# A nanobody against a Giardia EVE domain protein

We begin with a nanobody of 123 residues that had no settled way of sitting on its target, an EVE domain-containing protein from Giardia intestinalis. Every structure and binding outcome here came from a model that predicts structures, and none was measured.

Target sequence: MFSTSDALDMGADTQLSGIRTDLINAMNAKPRYILKTNANMVSFKDILKASEQDGSYMYAGITKPADRVLVSRLQLHDQALLIHSAPARMAGAHAIVEVAGRPQAYFDLSLRRQAHRVPLRYIRTLQRVIPLKLLVQVGRELEIELFSEKRRLTIDQITEAQFMALLKLEESREEVDDEATKPSDSSSHSDINY

Starting nanobody: QLQLQESGPGLVKPSETLSLTCTVSGGSVTSGLYWWGWIRQPPGKGLEWIGDIFNGRFAIYNPSLENRVTISVDTSKNQFSLKLSSVTAADTAVYYCARTPLLGLSPLDFDVRGQGTLVTVSS

Predicted starting complex, target first:
């Protein structure tokens, strides 16, 4: 299949004098990803351990058609923000991982159906877990489909700008509203309200 | 249309707390599309990012300042504020409040900035 579905028409801004620069920047932008897992099935620690012991973790059993299409386009060193949707105590963004090899189509014997798998390598643990509620709030404002209420995606492609905007939350902390109470200096004790 | 205006004392004594307020007009400080924040320019130097707040609750600070800085929001007045404690002469700068889109690529990717206010730290 040819990858010409990305037509040269880059949207509504084609008539602006700066369109050529914007198109060049968009063509050079790295694709970034979000990978959502249930931590009871695949945790960031499983990927870390396999990365240290074997060089990569084989993320397998990808059967949903939208996920399989996206996975088949992954390239070496593509980065993903790893989030856990469950269990509740693990919910949130935990790590950055990267694609460590070519995705493979295969027949999954335990699922008895066609699936995809992709080797992943652990890059780093986030300095703090980004709570899932905060991710969803920001992700919806950024129009990231994985965080929409209408979709049940496991993998989503996002822009580098969206990826960096989510990572900016890694350093965030909750502050008290000025109209309620005012601390005299900054505090790391602020209550998390997700 | 959207305008930001800084207010606060222009002179602060060493070891005291610098306190500034930004009044937002032509928009809402509670907009979920933006970071609301502070930057400064010391004499003869470039812009230095201080910090941003999102959703009235979630702040991110420059690591070099984070132990001394608090940014907060007063939604009833459509304002956000900066407090920087234990100031020294090194904190003398023009201070600007700014609005940055969520998709900004760097801390200085603001799309609206105030006119700035000089704060001098001097005994």
């Amino acid at each position: 299949m040819f990858s010409t579905s990305d037509a040269l028409d880059m949207g509504a801004d084609t008539q602006l004098s700066g369109i050529r620069t914007d198109l060049i920047n968009a063509m050079n932008a790295k694709p970034r990803y979000i990978l959502k897992t249930n931590a009871n099935m695949v945790s960031f620690k499983d990927i870390l351990k396999a990365s240290e012991q074997d060089g990569s973790y084989m993320y397998a059993g990808i059967t949903k058609p939208a996920d399989r299409v996206l996975v088949s386009r992954l390239q070496l060193h593509d980065q993903a923000l790893l989030i856990h949707s469950a269990p509740a105590r693990m919910a949130g963004a935990h790590a950055i991982v990267e694609v460590a090899g070519r995705p493979q189509a295969y027949f999954d014997l335990s699922l008895r159906r066609q699936a995809h798998r992709v080797p992943l390598r652990y890059i780093r643990t986030l300095q703090r877990v980004i709570p899932l509620k905060l991710l969803v709030q920001v992700g919806r404002e950024l129009e990231i489909e994985l965080f929409s209420e209408k979709r049940r995606l496991t993998i989503d492609q996002i822009t580098e700008a969206q990826f960096m905007a989510l990572l900016k939350l890694e350093e965030s902390r909750e502050e008290v509203d000025d109209e309620a109470t005012k601390p005299s200096d900054s505090s790391s004790h602020s209550d998390i309200n997700y | 249309q959207l305008q930001l205006q800084e207010s606060g004392p222009g002179l602060v004594k060493p070891s005291e707390t610098l306190s500034l307020t930004c009044t937002v007009s032509g928009g809402s400080v509670t907009s979920g599309l933006y970071w609301w924040g502070w930057i400064r320019q010391p004499p003869g130097k470039g812009l230095e990012w201080i910090g941003d707040i999102f959703n009235g609750r979630f702040a991110i600070y420059n690591p070099s300042l984070e132990n001394r800085v608090t940014i907060s929001v007063d939604t009833s007045k459509n304002q956000f504020s900066l407090k920087l404690s234990s100031v020294t002469a090194a904190d003398t700068a023009v201070y600007y409040c700014a609005r940055t889109p969520l998709l900004g690529l760097s801390p200085l990717d603001f799309d609206v900035r105030g006119q700035g206010t000089l704060v001098t730290v001097s005994s």

Numbering runs sequentially along each chain, with no antibody scheme. Each design was compared with the baseline, the best design up to that point.

## The three CDR loops

The first design made two substitutions in the binder's CDR1, G32->K and W35->Q, adding a charge and removing a large ring. Predicted binding was weaker. Neither version could be placed reliably, so no contacts explained the loss.

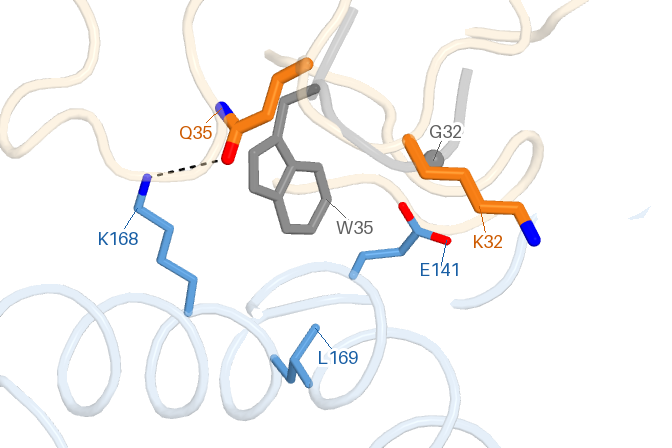
G32->K and W35->Q with target E141, K168 and L169; old side chains are gray, new ones orange and target residues blue. Only one of the repeated predictions is pictured each time, with dashes for its possible hydrogen bonds; a bond that most other predictions lack is treated as absent in the text.

The second design paired I60->W in CDR2 with L103->M in CDR3. It was inferior by the score. Both positions stayed hydrophobic, and the binder's position stayed uncertain.

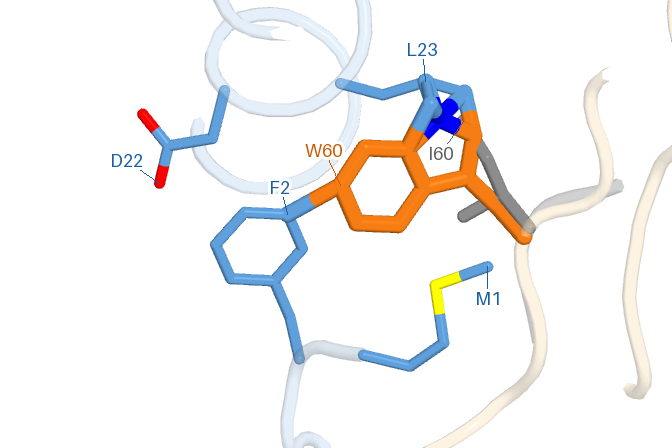
I60->W with target M1, F2, D22 and L23.

Next came T30->S in CDR1 with L105->P in CDR3. The pair was predicted to be harmful. Proline restricts a loop's backbone, but without a dependable structure that was only a possible cause.

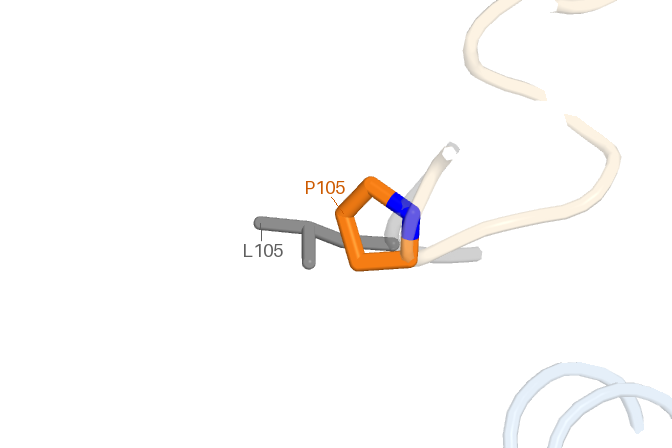
L105->P, with no target residue near enough to draw.

The fourth design tried I60->M alone, trading a branched side chain for a flexible one. Predicted affinity was lower, again with no clear placement.

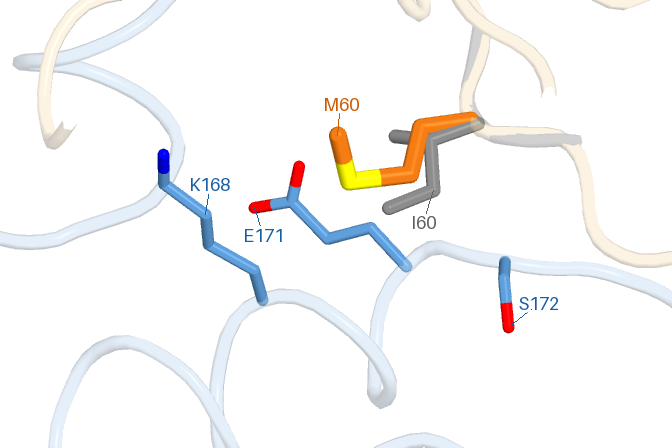
I60->M with target K168, E171 and S172.

The fifth combined G32->R in CDR1 with F54->V in CDR2. This exchange, a charge gained and a ring lost, was predicted to be damaging, and it left no trustworthy contacts to interpret.

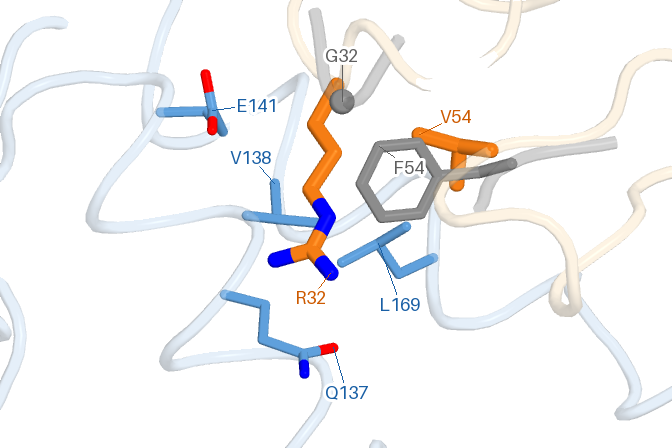
G32->R and F54->V with target Q137, V138, E141 and L169.

The sixth altered two aromatic residues, through W35->F in CDR1 and F58->Y in CDR2. Predicted binding was weaker, and the binder still had no definite seat.

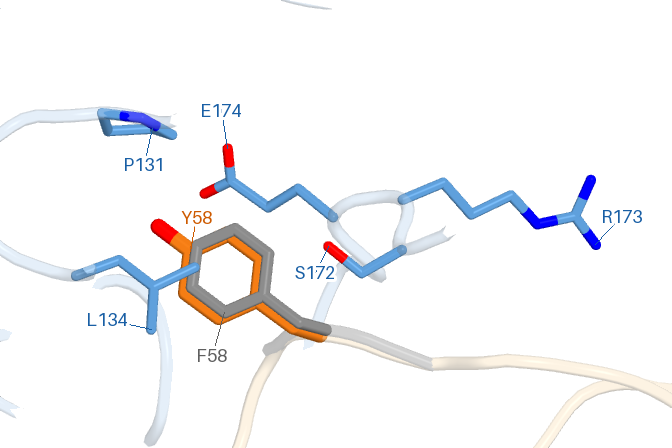
F58->Y with target P131, L134, S172, R173 and E174.

The seventh replaced a CDR2 charge with a ring, R57->Y. It was inferior by the score, with its placement unresolved. The starting sequence remained the baseline.

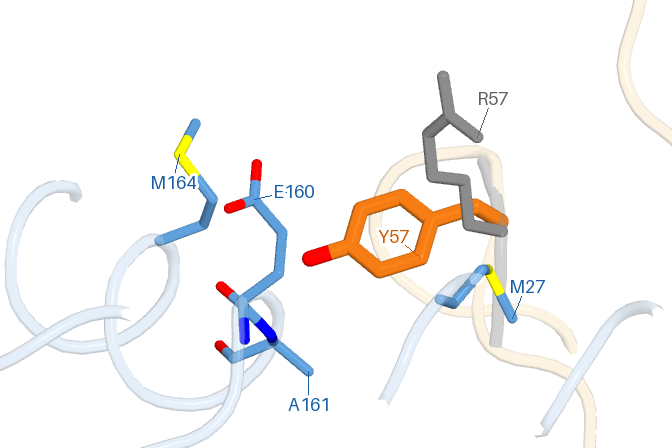
R57->Y with target M27, E160, A161 and M164.

The eighth combined L33->G in CDR1 with A59->V in CDR2. Predicted binding was far stronger, and this became the baseline. The binder now sat in a defined way against target helices and the loop that follows them. Its G33 grazed target E141, while V59 made a backbone-to-backbone hydrogen bond with target R173 and rested against target E175. Removing the leucine may have made room for this approach, although the two substitutions were not separated.

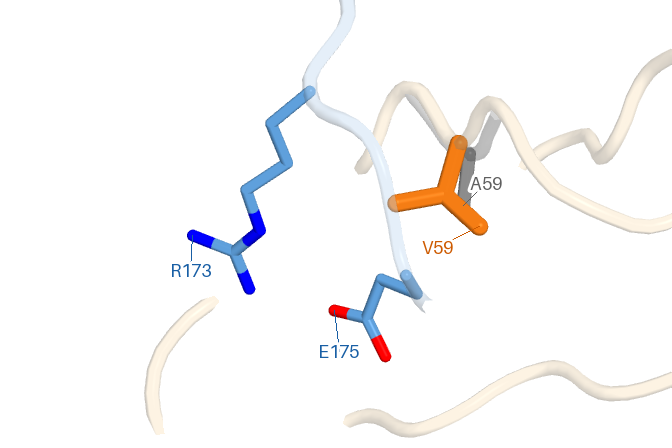
A59->V with target R173 and E175.

## The helical face and its edge

The ninth design made G33->L and L105->P. Binder G33 had only brushed target E141, and L105 had no consistent partner. The pair was predicted to be severely damaging, and the defined placement vanished. That fitted a need for little bulk at position 33, though the proline could also have contributed.

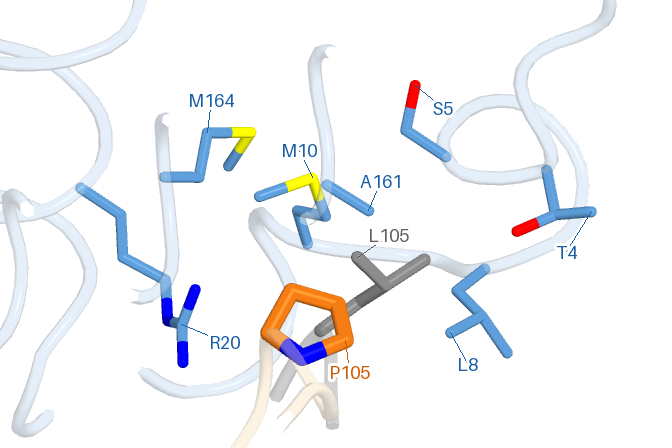
L105->P with target T4, S5, L8, M10, R20, A161 and M164.

The tenth put charges into CDR3 with L102->K and S106->D. Binder L102 had nestled against target V138, E141 and L142, whereas S106 had no lasting contact. Predicted affinity was far lower, and the binder could no longer be placed. Lysine probably suited this largely hydrophobic patch poorly, despite the nearby glutamate, but the aspartate may have shared the blame.

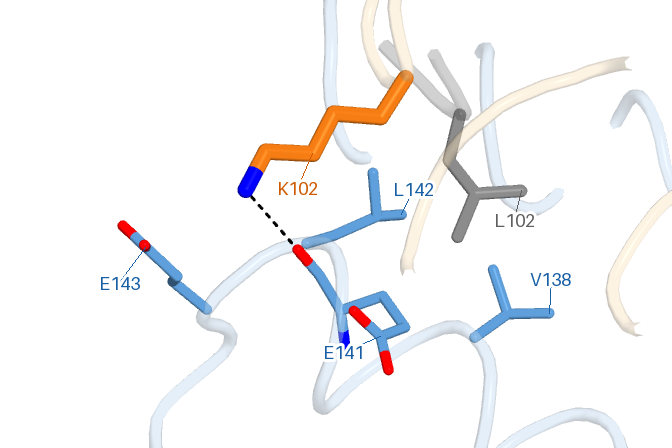
L102->K with target V138, E141, L142 and E143.

The eleventh tried W35->Y and V59->A. Binder W35 had lain across target K168 and L169, and V59 had met target R173 and E175. The design was far inferior by the score. The binder shifted, and Y35 reached only target K168. A59 kept the valine's contacts, and binder Y61 gained one with target E175. The smaller ring's lost reach was a plausible cause, though not an isolated one. A defined placement survived with alanine at 59, hinting that G33 mattered more for seating the binder.

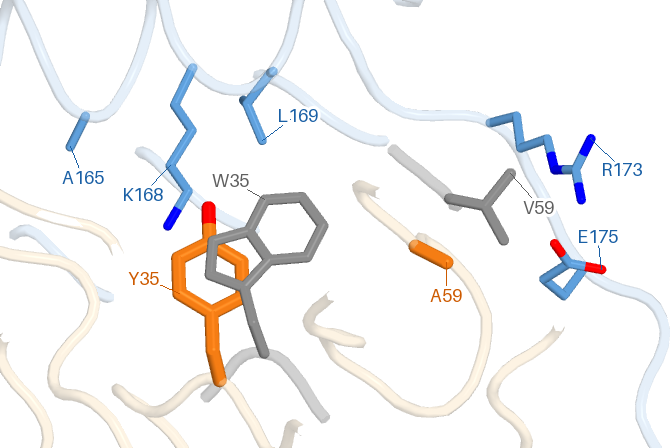
V59->A and W35->Y with target A165, K168, L169, R173 and E175.

The twelfth made one substitution, L103->F, where the CDR3 leucine had touched target L142, A161 and Q162. Predicted binding was weaker. Phenylalanine met the same residues, but the binder moved, suggesting that the larger, flat ring fitted this spot less comfortably.

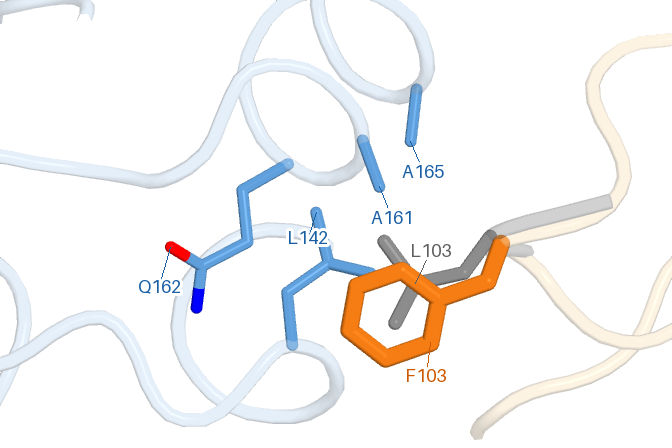
L103->F with target L142, A161, Q162 and A165.

## CDR2 and the neighboring contacts

The thirteenth, still built on the eighth, made V59->S and Y61->I. Binder V59 had bonded to the backbone of target R173 and leaned on target E175, while Y61 had lain against target R173. The pair was predicted to be helpful and became the baseline. S59 kept the valine's contacts and added a hydrogen bond to target E175, while I61 only skimmed target R173. The binder shifted, and its E66 and V69 gained backbone hydrogen bonds to that arginine. A small hydroxyl side chain probably suited this charged loop, and losing the ring at 61 may have eased the shift.

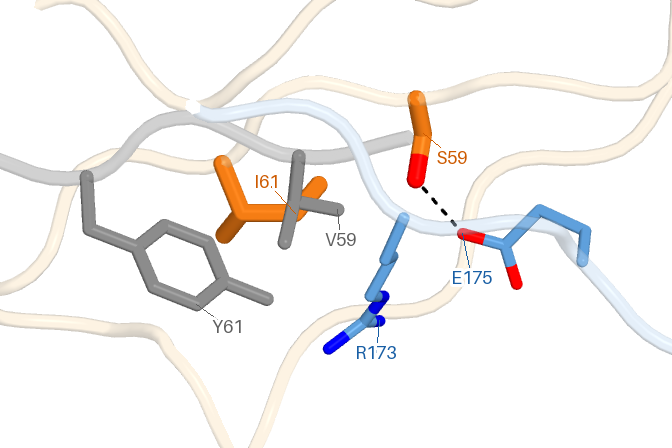
V59->S and Y61->I with target R173 and E175.

The fourteenth combined G32->H and L103->M. Binder G32 had scarcely reached target E141, and L103 had sat against target L142, A161 and Q162. Predicted affinity was much lower. Yet H32 touched and hydrogen-bonded to target E141, binder F54 also reached that glutamate, and M103 kept the leucine's partners. The contacts did not explain this loss.

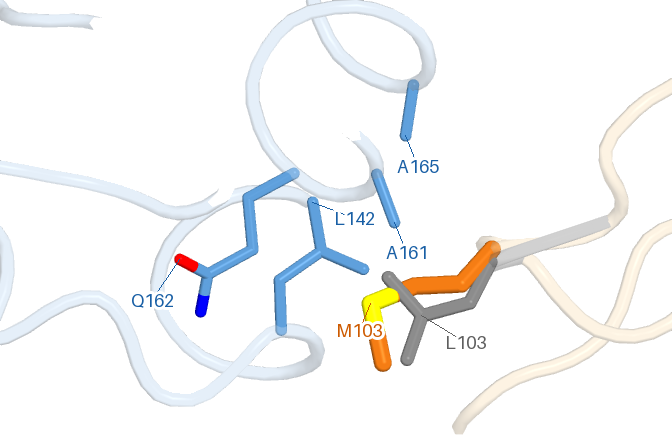
L103->M with target L142, A161, Q162 and A165.

The fifteenth made W35->F and N55->S. Binder W35 had covered target K168 and L169, and N55 in CDR2 had hydrogen-bonded to target Q137. The pair was predicted to be very harmful. F35 kept only target K168, while S55 lay against target Q137 and bonded to target E141 instead. Binder F54 left target L134 and Q137 for L169 and S172. Binder L102 gained a backbone hydrogen bond to target K168, and binder E66 lost its bond to target R173. Either substitution could have caused this rearrangement, although the smaller ring at 35 again fell short of target L169.

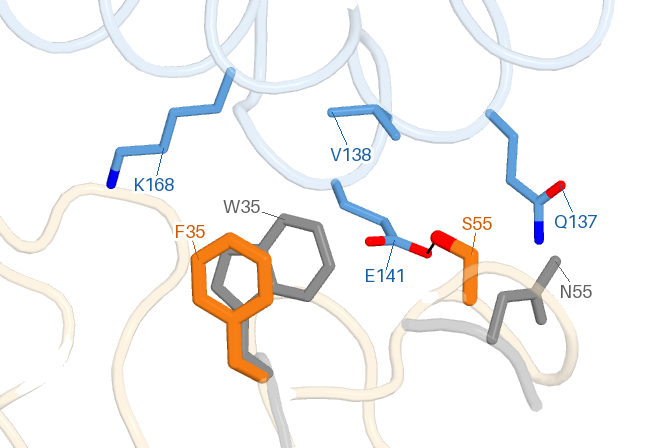
N55->S and W35->F with target Q137, V138, E141 and K168.

## The target loop from R173 to E175

The sixteenth tried R57->E and S59->T. Binder R57 had lain against target E174, forming a salt bridge, and had bonded backbone to backbone with target E175. S59 had hydrogen-bonded to target R173 and E175. Predicted binding was far weaker. E57 formed a salt bridge with target K133 instead, and binder F58 likewise left target E174 for K133. T59 retained only the backbone bond to target R173. Reversing the charge probably turned CDR2 away from the acidic loop, though threonine's extra methyl may also have interfered.

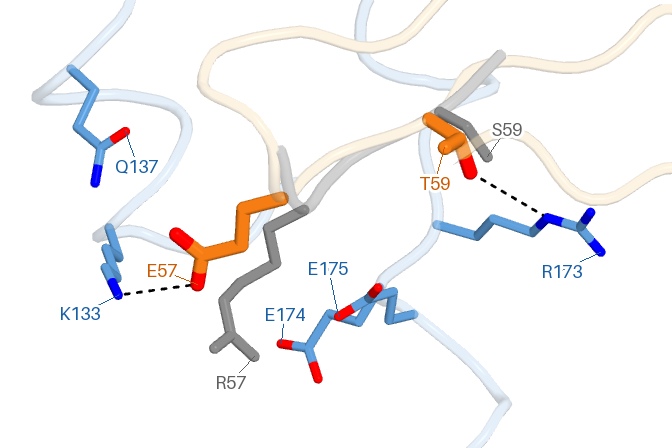
R57->E and S59->T with target K133, Q137, R173, E174 and E175.

The seventeenth made S59->V alone, replacing the serine that had hydrogen-bonded to target E175. It was inferior by the score, so serine stayed. Valine still touched target E175 and bonded to the backbone of target R173, but the bond to the glutamate was gone. As the binder shifted, its F54 lost target Q137, and its E66 and V69 lost their bonds to target R173. This isolated a preference for serine over valine, probably owed to the hydroxyl and the smaller size.

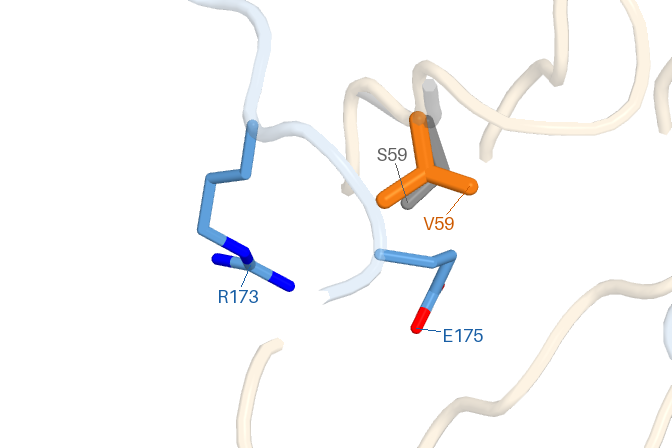
S59->V with target R173 and E175.

The eighteenth made F58->Y, where the binder's ring had rested on target L134 and E174. It was predicted to be advantageous and became the baseline. Tyrosine kept both partners, and binder E66 lost its bond to target R173, so the contacts offered no clear explanation. A hydroxyl may suit a ring lying between hydrophobic and charged neighbors. The same substitution had appeared in the inferior sixth design, but alongside W35->F and in a binder with no settled position.

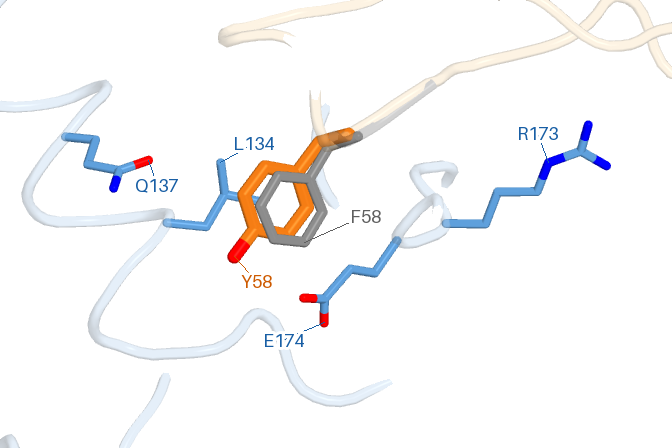
F58->Y with target L134, Q137, R173 and E174.

## The whole interface

That eighteenth design was the best overall, with a confidently modelled interface and far stronger predicted binding than the start. It carried L33->G, F58->Y, A59->S and Y61->I.

Final nanobody: QLQLQESGPGLVKPSETLSLTCTVSGGSVTSGGYWWGWIRQPPGKGLEWIGDIFNGRYSIINPSLENRVTISVDTSKNQFSLKLSSVTAADTAVYYCARTPLLGLSPLDFDVRGQGTLVTVSS

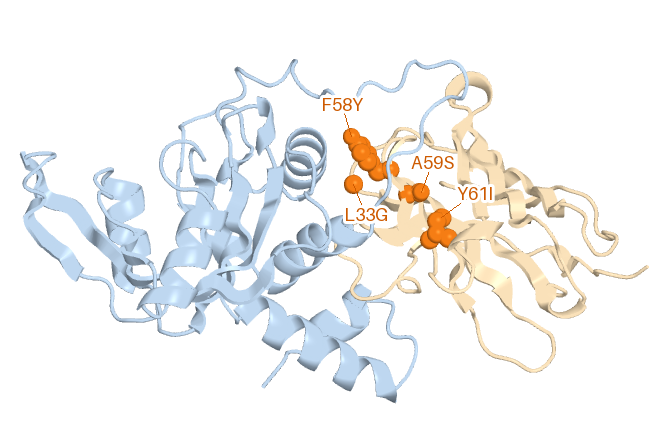
The final complex, with the target pale blue, the binder pale orange and side chains that differ from the start as orange spheres.

So what did this target want? On its helices, the predictions favored hydrophobic side chains of the right shape: binder L102 against target V138 and L142, L103 against target L142 and A161, F54 against target L134 and V138, and W35 spanning target K168 and L169. Beside them, the backbone of binder G33 hydrogen-bonded to target E141, and N55 bonded to target Q137.

Along the target's charged loop, they favored polar partners and backbone pairing: a positive R57 for target E174, an aromatic Y58 between target L134 and E174, and a small S59 bonding to target R173 and E175. Binder I60 lay against target K168, E171 and S172, and framework V69 added a backbone bond to target R173.

The predictions argued against phenylalanine at binder position 103 and valine in place of serine at 59. With less certainty, because these substitutions came in pairs, they also disfavored bulk at 32 or 33, smaller side chains at 35, a charge at 102 and an acid at 57.